# Side-chain substitutions in a nanobody designed against a DUF559 protein

A phenylalanine on a β-strand, flanked by an isoleucine and a histidine, marked the site studied on a DUF559 domain-containing protein from Rathayibacter. The binder was a nanobody (VHH). All structures and binding effects were computed with a model, and none was measured.

Target sequence: MRVALVLAGVSGIEANVEIFHAGAFLGRVDLCIPSVRVIVEYHGDYHRVERDRWRRDRARIGRLRAAGYVVIELTGDDLADLPSVVAQVHAAIRR

Starting nanobody sequence: QVQLVESGGGLVQAGGSLRLSCAASGYTDSIYAIGWFRQAPGKEREGVAAMRLSDDSTLYADSVKGRFTISRDKGKNTVYLQMDSLKPEDTATYYCAASLVPTSDLIFSHWGQGTQVTVSS

Folding the sequences together gives this model.
Amino acid sequence: MRVALVLAGVSGIEANVEIFHAGAFLGRVDLCIPSVRVIVEYHGDYHRVERDRWRRDRARIGRLRAAGYVVIELTGDDLADLPSVVAQVHAAIRR
Amino acid sequence: QVQLVESGGGLVQAGGSLRLSCAASGYTDSIYAIGWFRQAPGKEREGVAAMRLSDDSTLYADSVKGRFTISRDKGKNTVYLQMDSLKPEDTATYYCAASLVPTSDLIFSHWGQGTQVTVSS
């Protein structure tokens, strides 16, 4: 995923980052483009999702969006269509 | 390329103190913030303290306020975490992290290998 975005000309990608906003820890994200406040999150495990983990993920995503980030959430099906992922990221950057 | 090396971890009794060091090397002019994170077995990694290097402003997790102090050596690439009044709940692997982007949010993307802190009761 990250490589596809780089090859498509997306610069400034940080991977596996922790974000601190307005004195508060927002959590870890898979990919972030800090200059344009875009986040890409991959949710790869469909077989078992603990209810408490799911709730924490929703709360984390909610905090990120409230802080002004565009959060693009991807699953395994989305990784089968990398051009569509690239298009979503470009659209988010251009907003 | 930035490299971060933590040191100063160890075994200490509750109520004791430790001082962690984070030494940065490589492209250190690109570092805008240094932070300390920790992860206990079976738990998610959590933020502990951070310092913005432009003005030395600091941020602390509520659980460590008044007990932990982040500081740095003036003009050097070393950041410290002074940990006082340690509790068994502070037991974790402590990580130093760096932000290489000059954004208002701190974006920690570069990580050290970690140092173990164990607080016995």
């Amino acid at each position: 995923m990250r490589v596809a975005l780089v090859l498509a000309g997306v610069s400034g990608i940080e991977a596996n980052v922790e974000i601190f906003h307005a004195g508060a820890f927002l959590g870890r994200v898979d990919l972030c483009i800090p200059s344009v406040r875009v986040i890409v999150e991959y949710h790869g495990d469909y077989h078992r999702v603990e209810r408490d983990r799911w709730r924490r993920d929703r709360a984390r995503i909610g905090r990120l969006r409230a802080a002004g980030y565009v959060v693009i959430e991807l699953t395994g099906d989305d990784l089968a269509d990398l051009p569509s992922v690239v298009a979503q990221v470009h659209a988010a950057i251009r907003r | 390329q930035v490299q971060l090396v933590e040191s100063g971890g160890g075994l200490v009794q509750a109520g004791g103190s430790l001082r962690l060091s984070c030494a940065a090397s490589g492209y250190t002019d690109s570092i805008y913030a240094i932070g300390w994170f920790r992860q206990a077995p079976g738990k998610e990694r959590e933020g502990v303290a951070a310092m913005r290097l432009s003005d030395d402003s600091t941020l602390y997790a509520d659980s460590v306020k008044g007990r932990f102090t982040i500081s740095r050596d003036k003009g050097k690439n070393t950041v410290y975490l002074q940990m006082d009044s340690l509790k068994p709940e502070d037991t974790a692997t402590y990580y130093c992290a760096a932000s290489l982007v000059p954004t208002s949010d701190l974006i920690f993307s570069h990580w050290g290998q970690g140092t173990q802190v164990t607080v016995s009761s």

The nanobody's CDR3 loop paired with this strand, backbone to backbone, at the target's Glu18 and Phe20. Each mutant was made from, and compared with, the best design so far, called the template. Numbering is sequential along each chain and follows no antibody scheme. Substituted residues always belong to the binder, and the residues they touch to the target.

1. The first mutant changed aspartate 105 to leucine, leucine 106 to tryptophan and serine 109 to aspartate, all in CDR3. Asp105 had formed a salt bridge with Arg37 and hydrogen bonds with His21 and Tyr69, Leu106 had paired with and packed against Phe20, and Ser109 had hydrogen-bonded to Glu14. For predicted binding, the combination was highly detrimental. No reliable complex emerged. Leucine cannot replace a carboxylate's polar bonds, and Asp109 may have repelled Glu14.

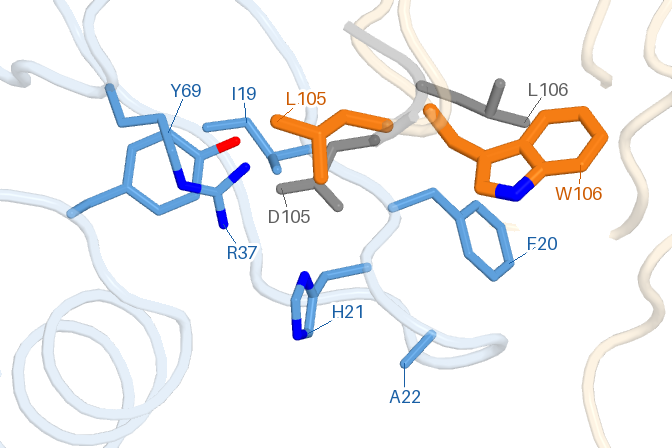
Aspartate 105 to leucine and leucine 106 to tryptophan, laid onto the template's pose near Phe20, His21, Arg37 and Tyr69, with old side chains gray, new ones orange and target residues blue. These views use one predicted model apiece and draw its polar contacts as dashes; only those that persist from model to model count as bonds in the text.

2. The substitutions were alanine 50 to arginine in CDR2, leucine 106 to isoleucine and serine 109 to leucine. Ala50 and Leu106 had both rested on Phe20, and Ser109 on Glu14 and Val17. The complex was predicted to form far less readily. Its geometry was uncertain, though a long, charged arginine plausibly fitted poorly where a methyl group had met an aromatic ring.

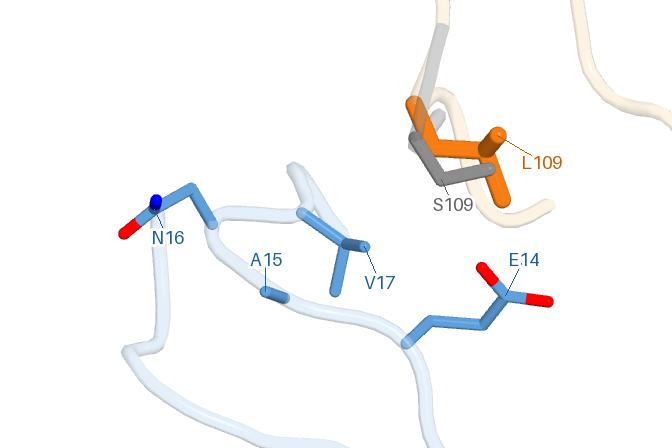
Serine 109 to leucine, beside target residues Glu14 to Val17.

3. Changing only serine 109 to alanine removed the hydroxyl that had bonded to Glu14. The binder's hold was predicted to tighten, and this mutant became the template. Ala109 still packed against Glu14 but no longer against Val17. The hydrogen bond was apparently dispensable, although the contacts did not explain the gain.

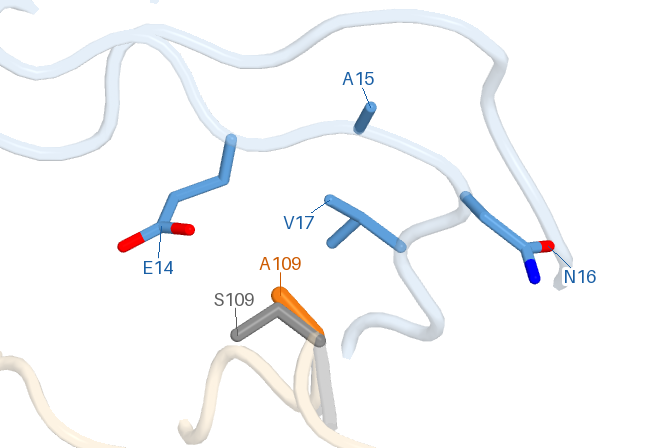
Serine 109 to alanine, beside target residues Glu14 to Val17.

4. This mutant combined leucine 59 to proline in CDR2, proline 102 to alanine and alanine 109 to phenylalanine. Leu59 had touched Phe20 and Ala109 had touched Glu14, while Pro102 had no steady partner. Predicted binding was better than the template's, and all three were carried forward. The partners were unchanged. The phenyl ring may have covered more of Glu14, but exchanging prolines could also have reshaped the loops.

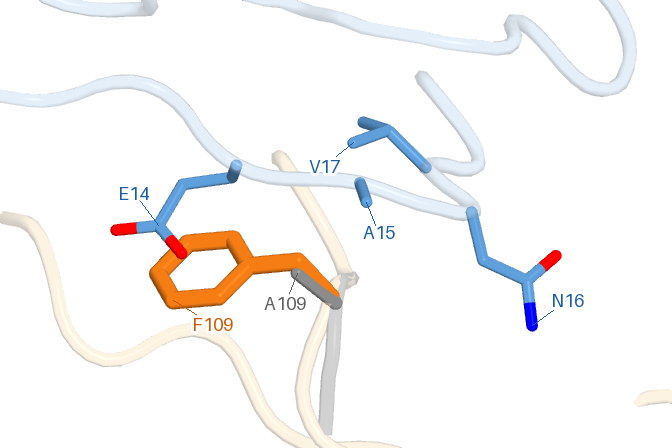
Alanine 109 to phenylalanine, beside target residues Glu14 to Val17.

5. Next came alanine 50 to lysine, leucine 106 to isoleucine and isoleucine 107 to methionine. Ala50 now lay against Phe25, Leu106 against Phe20, and Ile107 against Ile19 and Pro34. Set against the template, the mutant's computed binding was far inferior. The model could not place it with confidence. As with arginine, a long cation at position 50 may have suited its aromatic surroundings poorly.

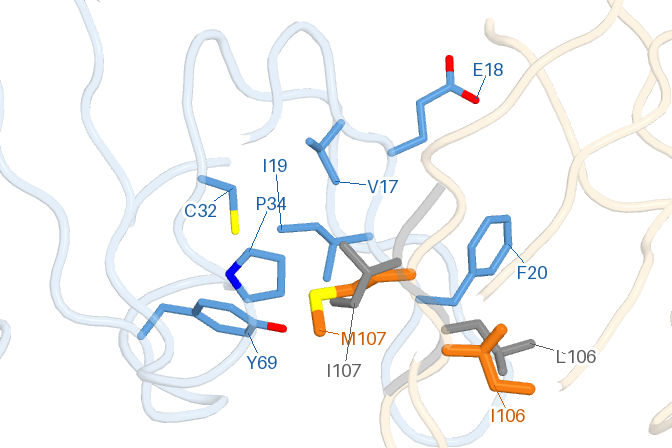
Isoleucine 107 to methionine and leucine 106 to isoleucine, near Ile19, Phe20 and Pro34.

6. The substitutions were valine 101 to phenylalanine, isoleucine 107 to threonine and phenylalanine 108 to tyrosine. Val101 and Ile107 had packed on Pro34, and the backbone of Phe108 had bonded to that of Glu18. It seemed that they left predicted affinity much lower. No dependable pose was found. Threonine may have been too small and polar for the hydrophobic patch of Ile19 and Pro34.

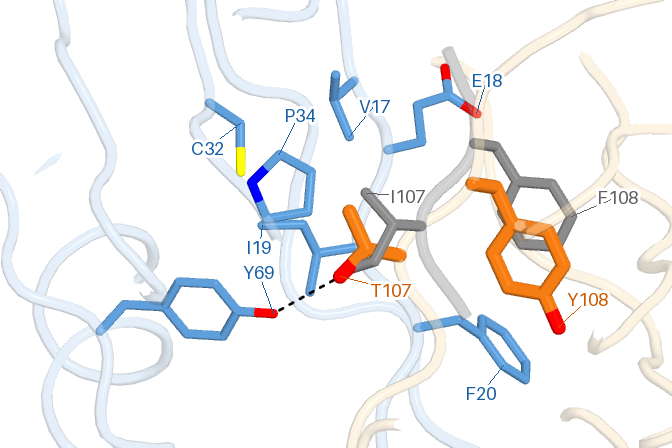
Isoleucine 107 to threonine and phenylalanine 108 to tyrosine, near Glu18, Ile19, Phe20 and Pro34.

7. This mutant changed proline 59 to leucine, valine 101 to arginine and phenylalanine 109 to serine, at positions touching Phe20, Pro34 and Glu14, respectively. The set was strongly detrimental to modelled binding. Leu59 reached Phe20 and Gly23, and Arg101 formed a salt bridge with Glu14, which Ser109 only grazed. The new ion pair apparently did not compensate for undoing earlier substitutions, and may itself have been costly.

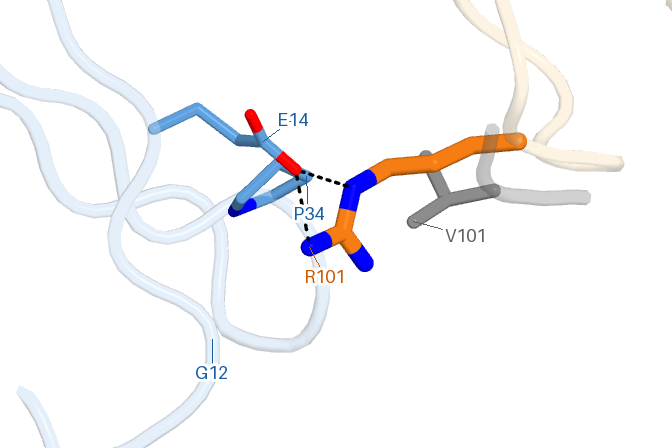
Valine 101 to arginine, near Gly12, Glu14 and Pro34.

8. The mutant carried alanine 50 to serine, leucine 106 to tyrosine and phenylalanine 108 to leucine. Ala50 had touched Phe25, and the other two had paired with Phe20 and Glu18. Upon these substitutions, the modelled complex formed much less readily. No clear binding mode remained, perhaps because both strand-pairing residues changed shape at once.

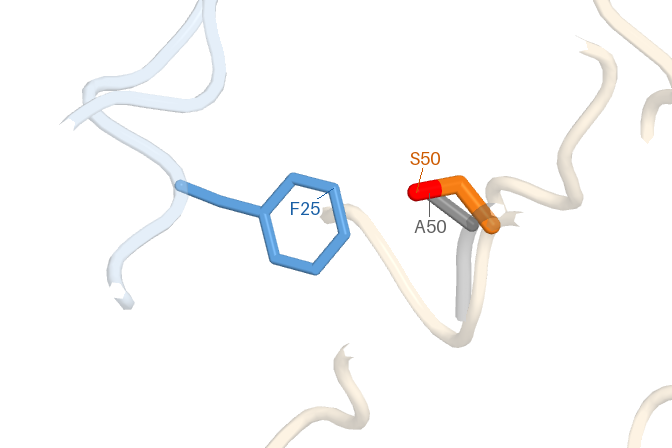
Alanine 50 to serine, laid onto the template's pose beside Phe25.

9. Here valine 101 to phenylalanine accompanied aspartate 105 to valine and phenylalanine 108 to asparagine. The old residues had engaged Pro34, the polar group of His21, Arg37 and Tyr69, and the Glu18 backbone, respectively. The hold on the target was expected to loosen greatly. The binder adopted a different pose in which none of the new residues made steady contact, suggesting that the old ones had helped to position CDR3.

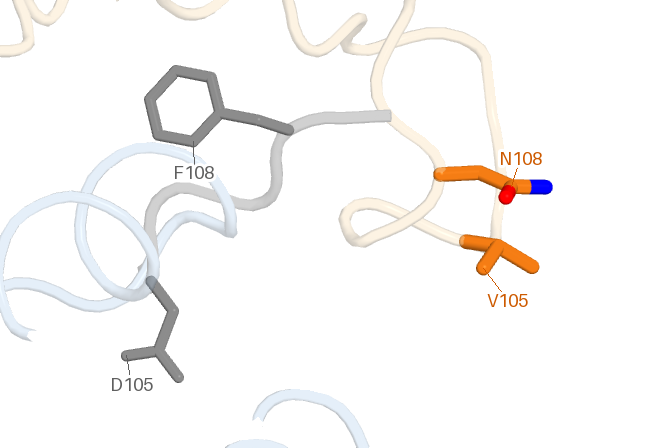
Aspartate 105 to valine and phenylalanine 108 to asparagine, with the old binder laid onto the new pose and no target residue near enough to draw.

10. The substitutions were valine 101 to phenylalanine, serine 104 to glutamine and phenylalanine 108 to lysine. Val101 had touched Pro34, Ser104 had brushed Arg37, and Phe108 had paired with Glu18. Predicted binding was far worse than the template's. The placement was unresolved. Every mutant with Phe101 had also lost Phe108, so their effects could not be separated.

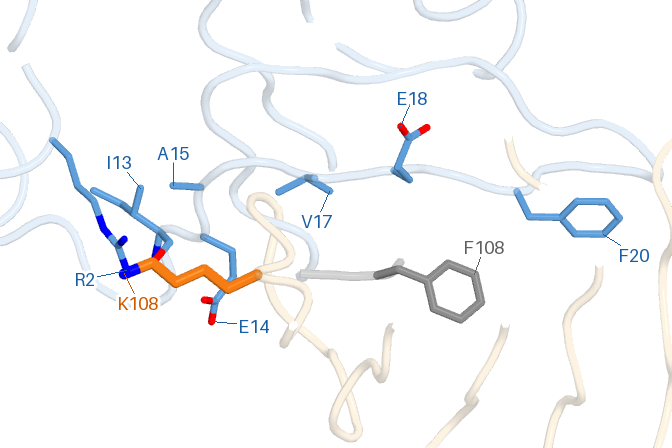
Phenylalanine 108 to lysine, laid onto the template's pose near Val17, Glu18 and Phe20.

11. This mutant combined proline 59 to threonine, leucine 106 to proline and phenylalanine 109 to histidine. The first two positions had contacted Phe20, and the third Glu14. In the computed comparison, its binding was greatly inferior. No trustworthy structure resulted. Proline lacks an amide hydrogen and restricts the backbone, so it may have disrupted the pairing with Phe20.

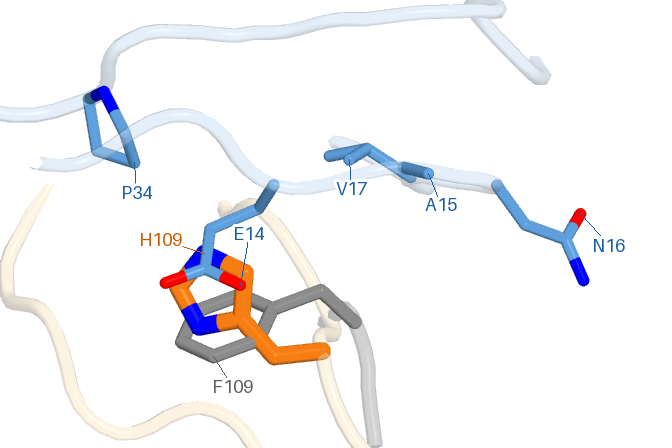
Phenylalanine 109 to histidine, laid onto the template's pose near Glu14, Val17 and Pro34.

12. Next were serine 104 to glutamate, leucine 106 to methionine and isoleucine 107 to proline. Ser104 had lain just within reach of Arg37, Leu106 on Phe20, and Ile107 on Ile19 and Pro34. Predicted affinity appeared to end up much lower. Glu104 scarcely met Arg37 and Met106 kept Phe20, but Pro107 lost Ile19, and the binder's Glu44 lost its salt bridge with the target's Arg56. Proline probably filled the hydrophobic patch less well.

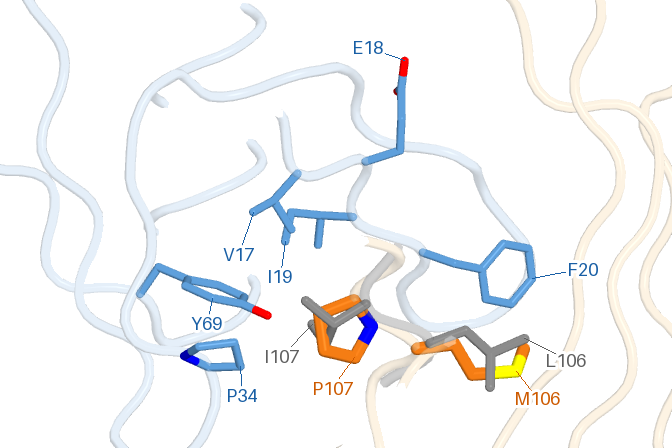
Isoleucine 107 to proline and leucine 106 to methionine, near Ile19, Phe20 and Pro34.

13. The mutant changed proline 59 to leucine and leucine 106 to isoleucine, both on Phe20, and phenylalanine 109 to serine, on Glu14. For predicted binding, this was detrimental. Leu59 and Ile106 both touched Phe20, and Ser109 regained its hydrogen bond to Glu14. The loss was smaller than in mutant 7, which shared both reversions, hinting that Arg101 had been costlier than Ile106.

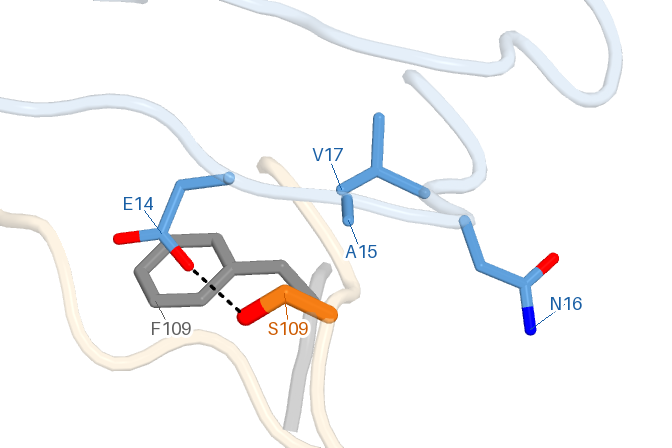
Phenylalanine 109 to serine, beside target residues Glu14 to Val17.

14. The substitutions were threonine 58 to glutamate in CDR2, with serine 99 to glycine and serine 104 to glycine in CDR3. Only Ser104 had touched the target, marginally, at Arg37. The complex was predicted to form more readily, and this mutant became the template. None of the new residues made steady contact. However, the binder's Leu100 and Ala102 replaced Val101 on the target's Pro34, and Ala50 replaced Pro59 on Phe20. The flexible glycines may have let CDR3 settle differently, though no substitution was tested alone.

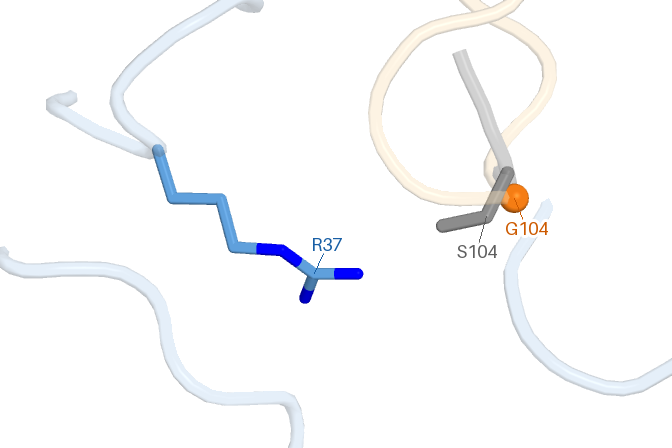
Serine 104 to glycine, near Arg37.

15. The sole substitution was leucine 106 to phenylalanine, at the residue that paired with and packed against Phe20. With it, the predicted hold loosened. Phe106 kept both interactions, so the cause was not evident. A rigid ring may have fitted against Phe20 less closely than leucine did.

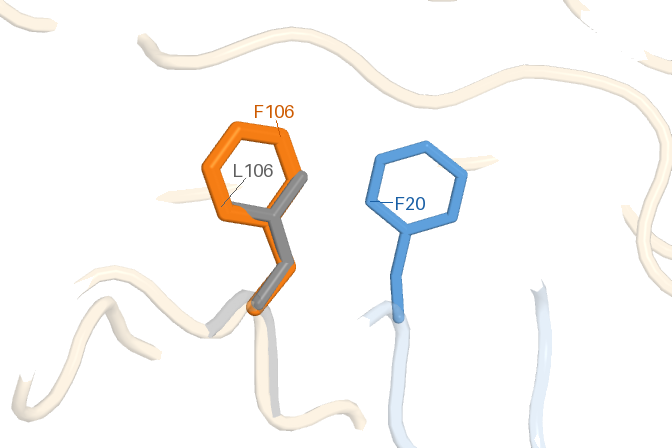
Leucine 106 to phenylalanine, beside Phe20.

16. This mutant combined threonine 103 to aspartate, aspartate 105 to tryptophan and phenylalanine 109 to asparagine. Thr103 had hydrogen-bonded to Arg37, Asp105 had bound His21, Arg37 and Tyr69, and Phe109 had covered Glu14. Modelled binding was much worse than the template's. Asp103 took over the salt bridge and Asn109 bonded to Glu14. Trp105 spread onto Leu26, Leu64 and Ala67 but lost the hydrogen bond to Tyr69. Wider packing seemingly could not replace the original polar network.

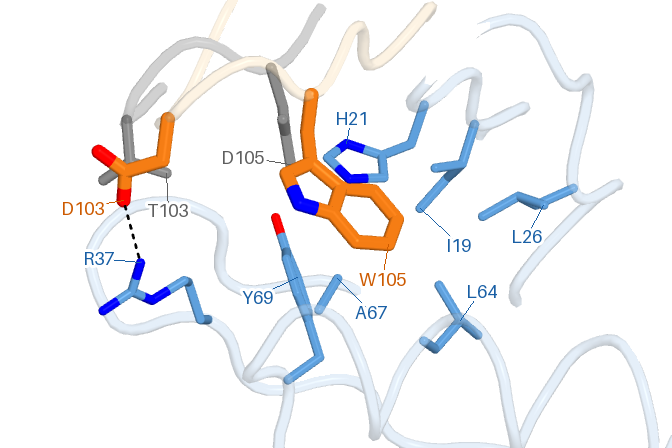
Aspartate 105 to tryptophan and threonine 103 to aspartate, near Ile19, His21, Arg37 and Tyr69.

17. The mutant carried threonine 103 to glutamine, phenylalanine 108 to lysine and phenylalanine 109 to arginine, at positions contacting Arg37, Glu18 and Glu14, respectively. Against the template, its predicted binding was far inferior. The model settled on no firm pose. Although the two cations complemented the glutamates in charge, aromatic packing may have mattered more.

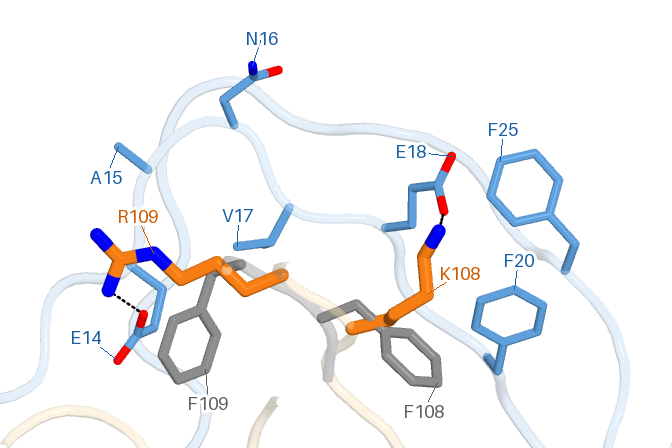
Phenylalanine 108 to lysine and phenylalanine 109 to arginine, near Glu14, Glu18 and Phe20.

18. The substitutions were alanine 50 to serine, leucine 100 to glycine and alanine 102 to tyrosine. Ala50 had packed on Phe20 and Phe25, and the other two on Pro34. They appeared to leave computed affinity lower. Ser50 kept only Phe25, Gly100 made no steady contact, and Tyr102 reached Pro34 and Ser35. The binder's Thr103 also lost a hydrogen bond to Arg37. Reduced nonpolar packing was a plausible cause.

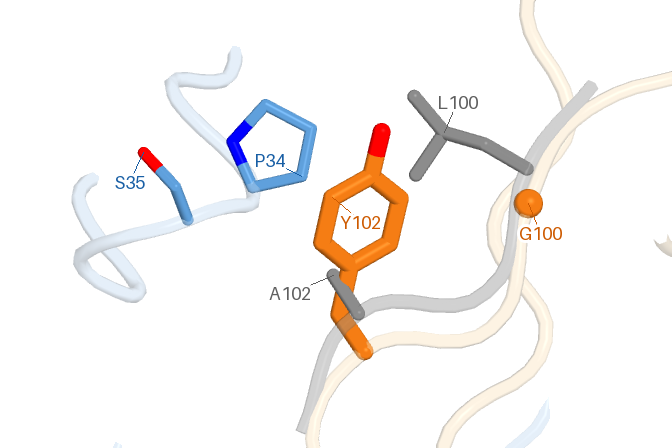
Alanine 102 to tyrosine and leucine 100 to glycine, near Pro34 and Ser35.

19. This mutant changed leucine 100 to histidine, leucine 106 to isoleucine and isoleucine 107 to tyrosine. Leu100 had touched Pro34, Leu106 Phe20, and Ile107 both Ile19 and Pro34. The combination was detrimental to predicted binding. Ile106 retained its contacts, and Tyr107 added Val17, Cys32 and a hydrogen bond to Tyr69, but His100 left Pro34. That loss, or crowding by the tyrosine, may have outweighed the additions.

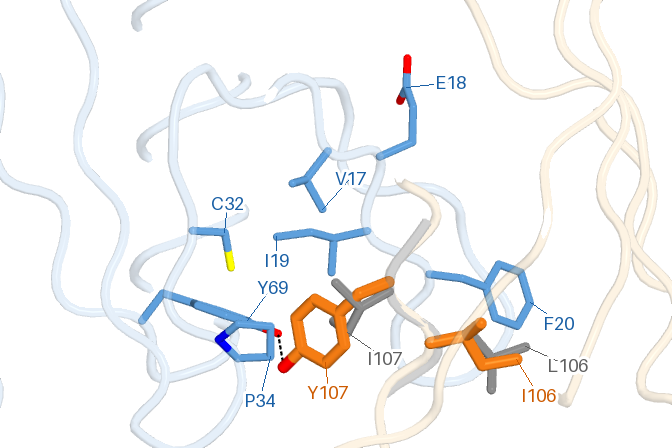
Isoleucine 107 to tyrosine and leucine 106 to isoleucine, near Ile19, Phe20, Cys32, Pro34 and Tyr69.

The best design was mutant 14, which carried Glu58, Pro59, Gly99, Ala102, Gly104 and Phe109. It was predicted to bind far better than the starting nanobody, through a confidently modelled interface.

Final nanobody sequence: QVQLVESGGGLVQAGGSLRLSCAASGYTDSIYAIGWFRQAPGKEREGVAAMRLSDDSEPYADSVKGRFTISRDKGKNTVYLQMDSLKPEDTATYYCAAGLVATGDLIFFHWGQGTQVTVSS

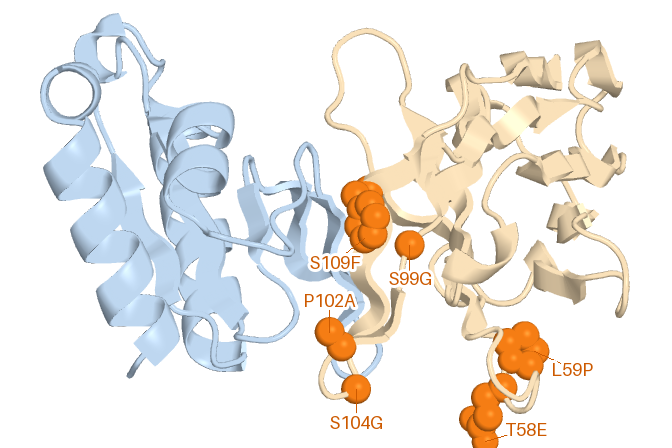
The final complex, with the target pale blue, the binder pale orange and the side chains that differ from the start as orange spheres.

The predictions favored a CDR3 that paired with the target's strand through binder positions 106 and 108. They favored aspartate at 105 for His21, Arg37 and Tyr69, leucine at 106 for Phe20, isoleucine at 107 for Ile19 and Pro34, and phenylalanine at 108 for Glu18. Every mutant that altered this stretch fared worse, although only position 106 was tested alone. Around this core, the preferred binder had a small nonpolar residue at 50 against Phe20 and Phe25, nonpolar residues at 100, 102 and 109 against Pro34 and Glu14, and threonine at 103 bonded to Arg37. In its framework, Phe37 and Trp111 packed on the target's Glu18, while Glu44 and Arg45 formed salt bridges with the target's Arg56 and Glu18.

The predicted gains came from substitutions flanking the core. The computed results argued against prolines in the paired segment, long cations at position 50, bulkier replacements at 105 to 107, and trading nonpolar packing for extra hydrogen bonds or salt bridges.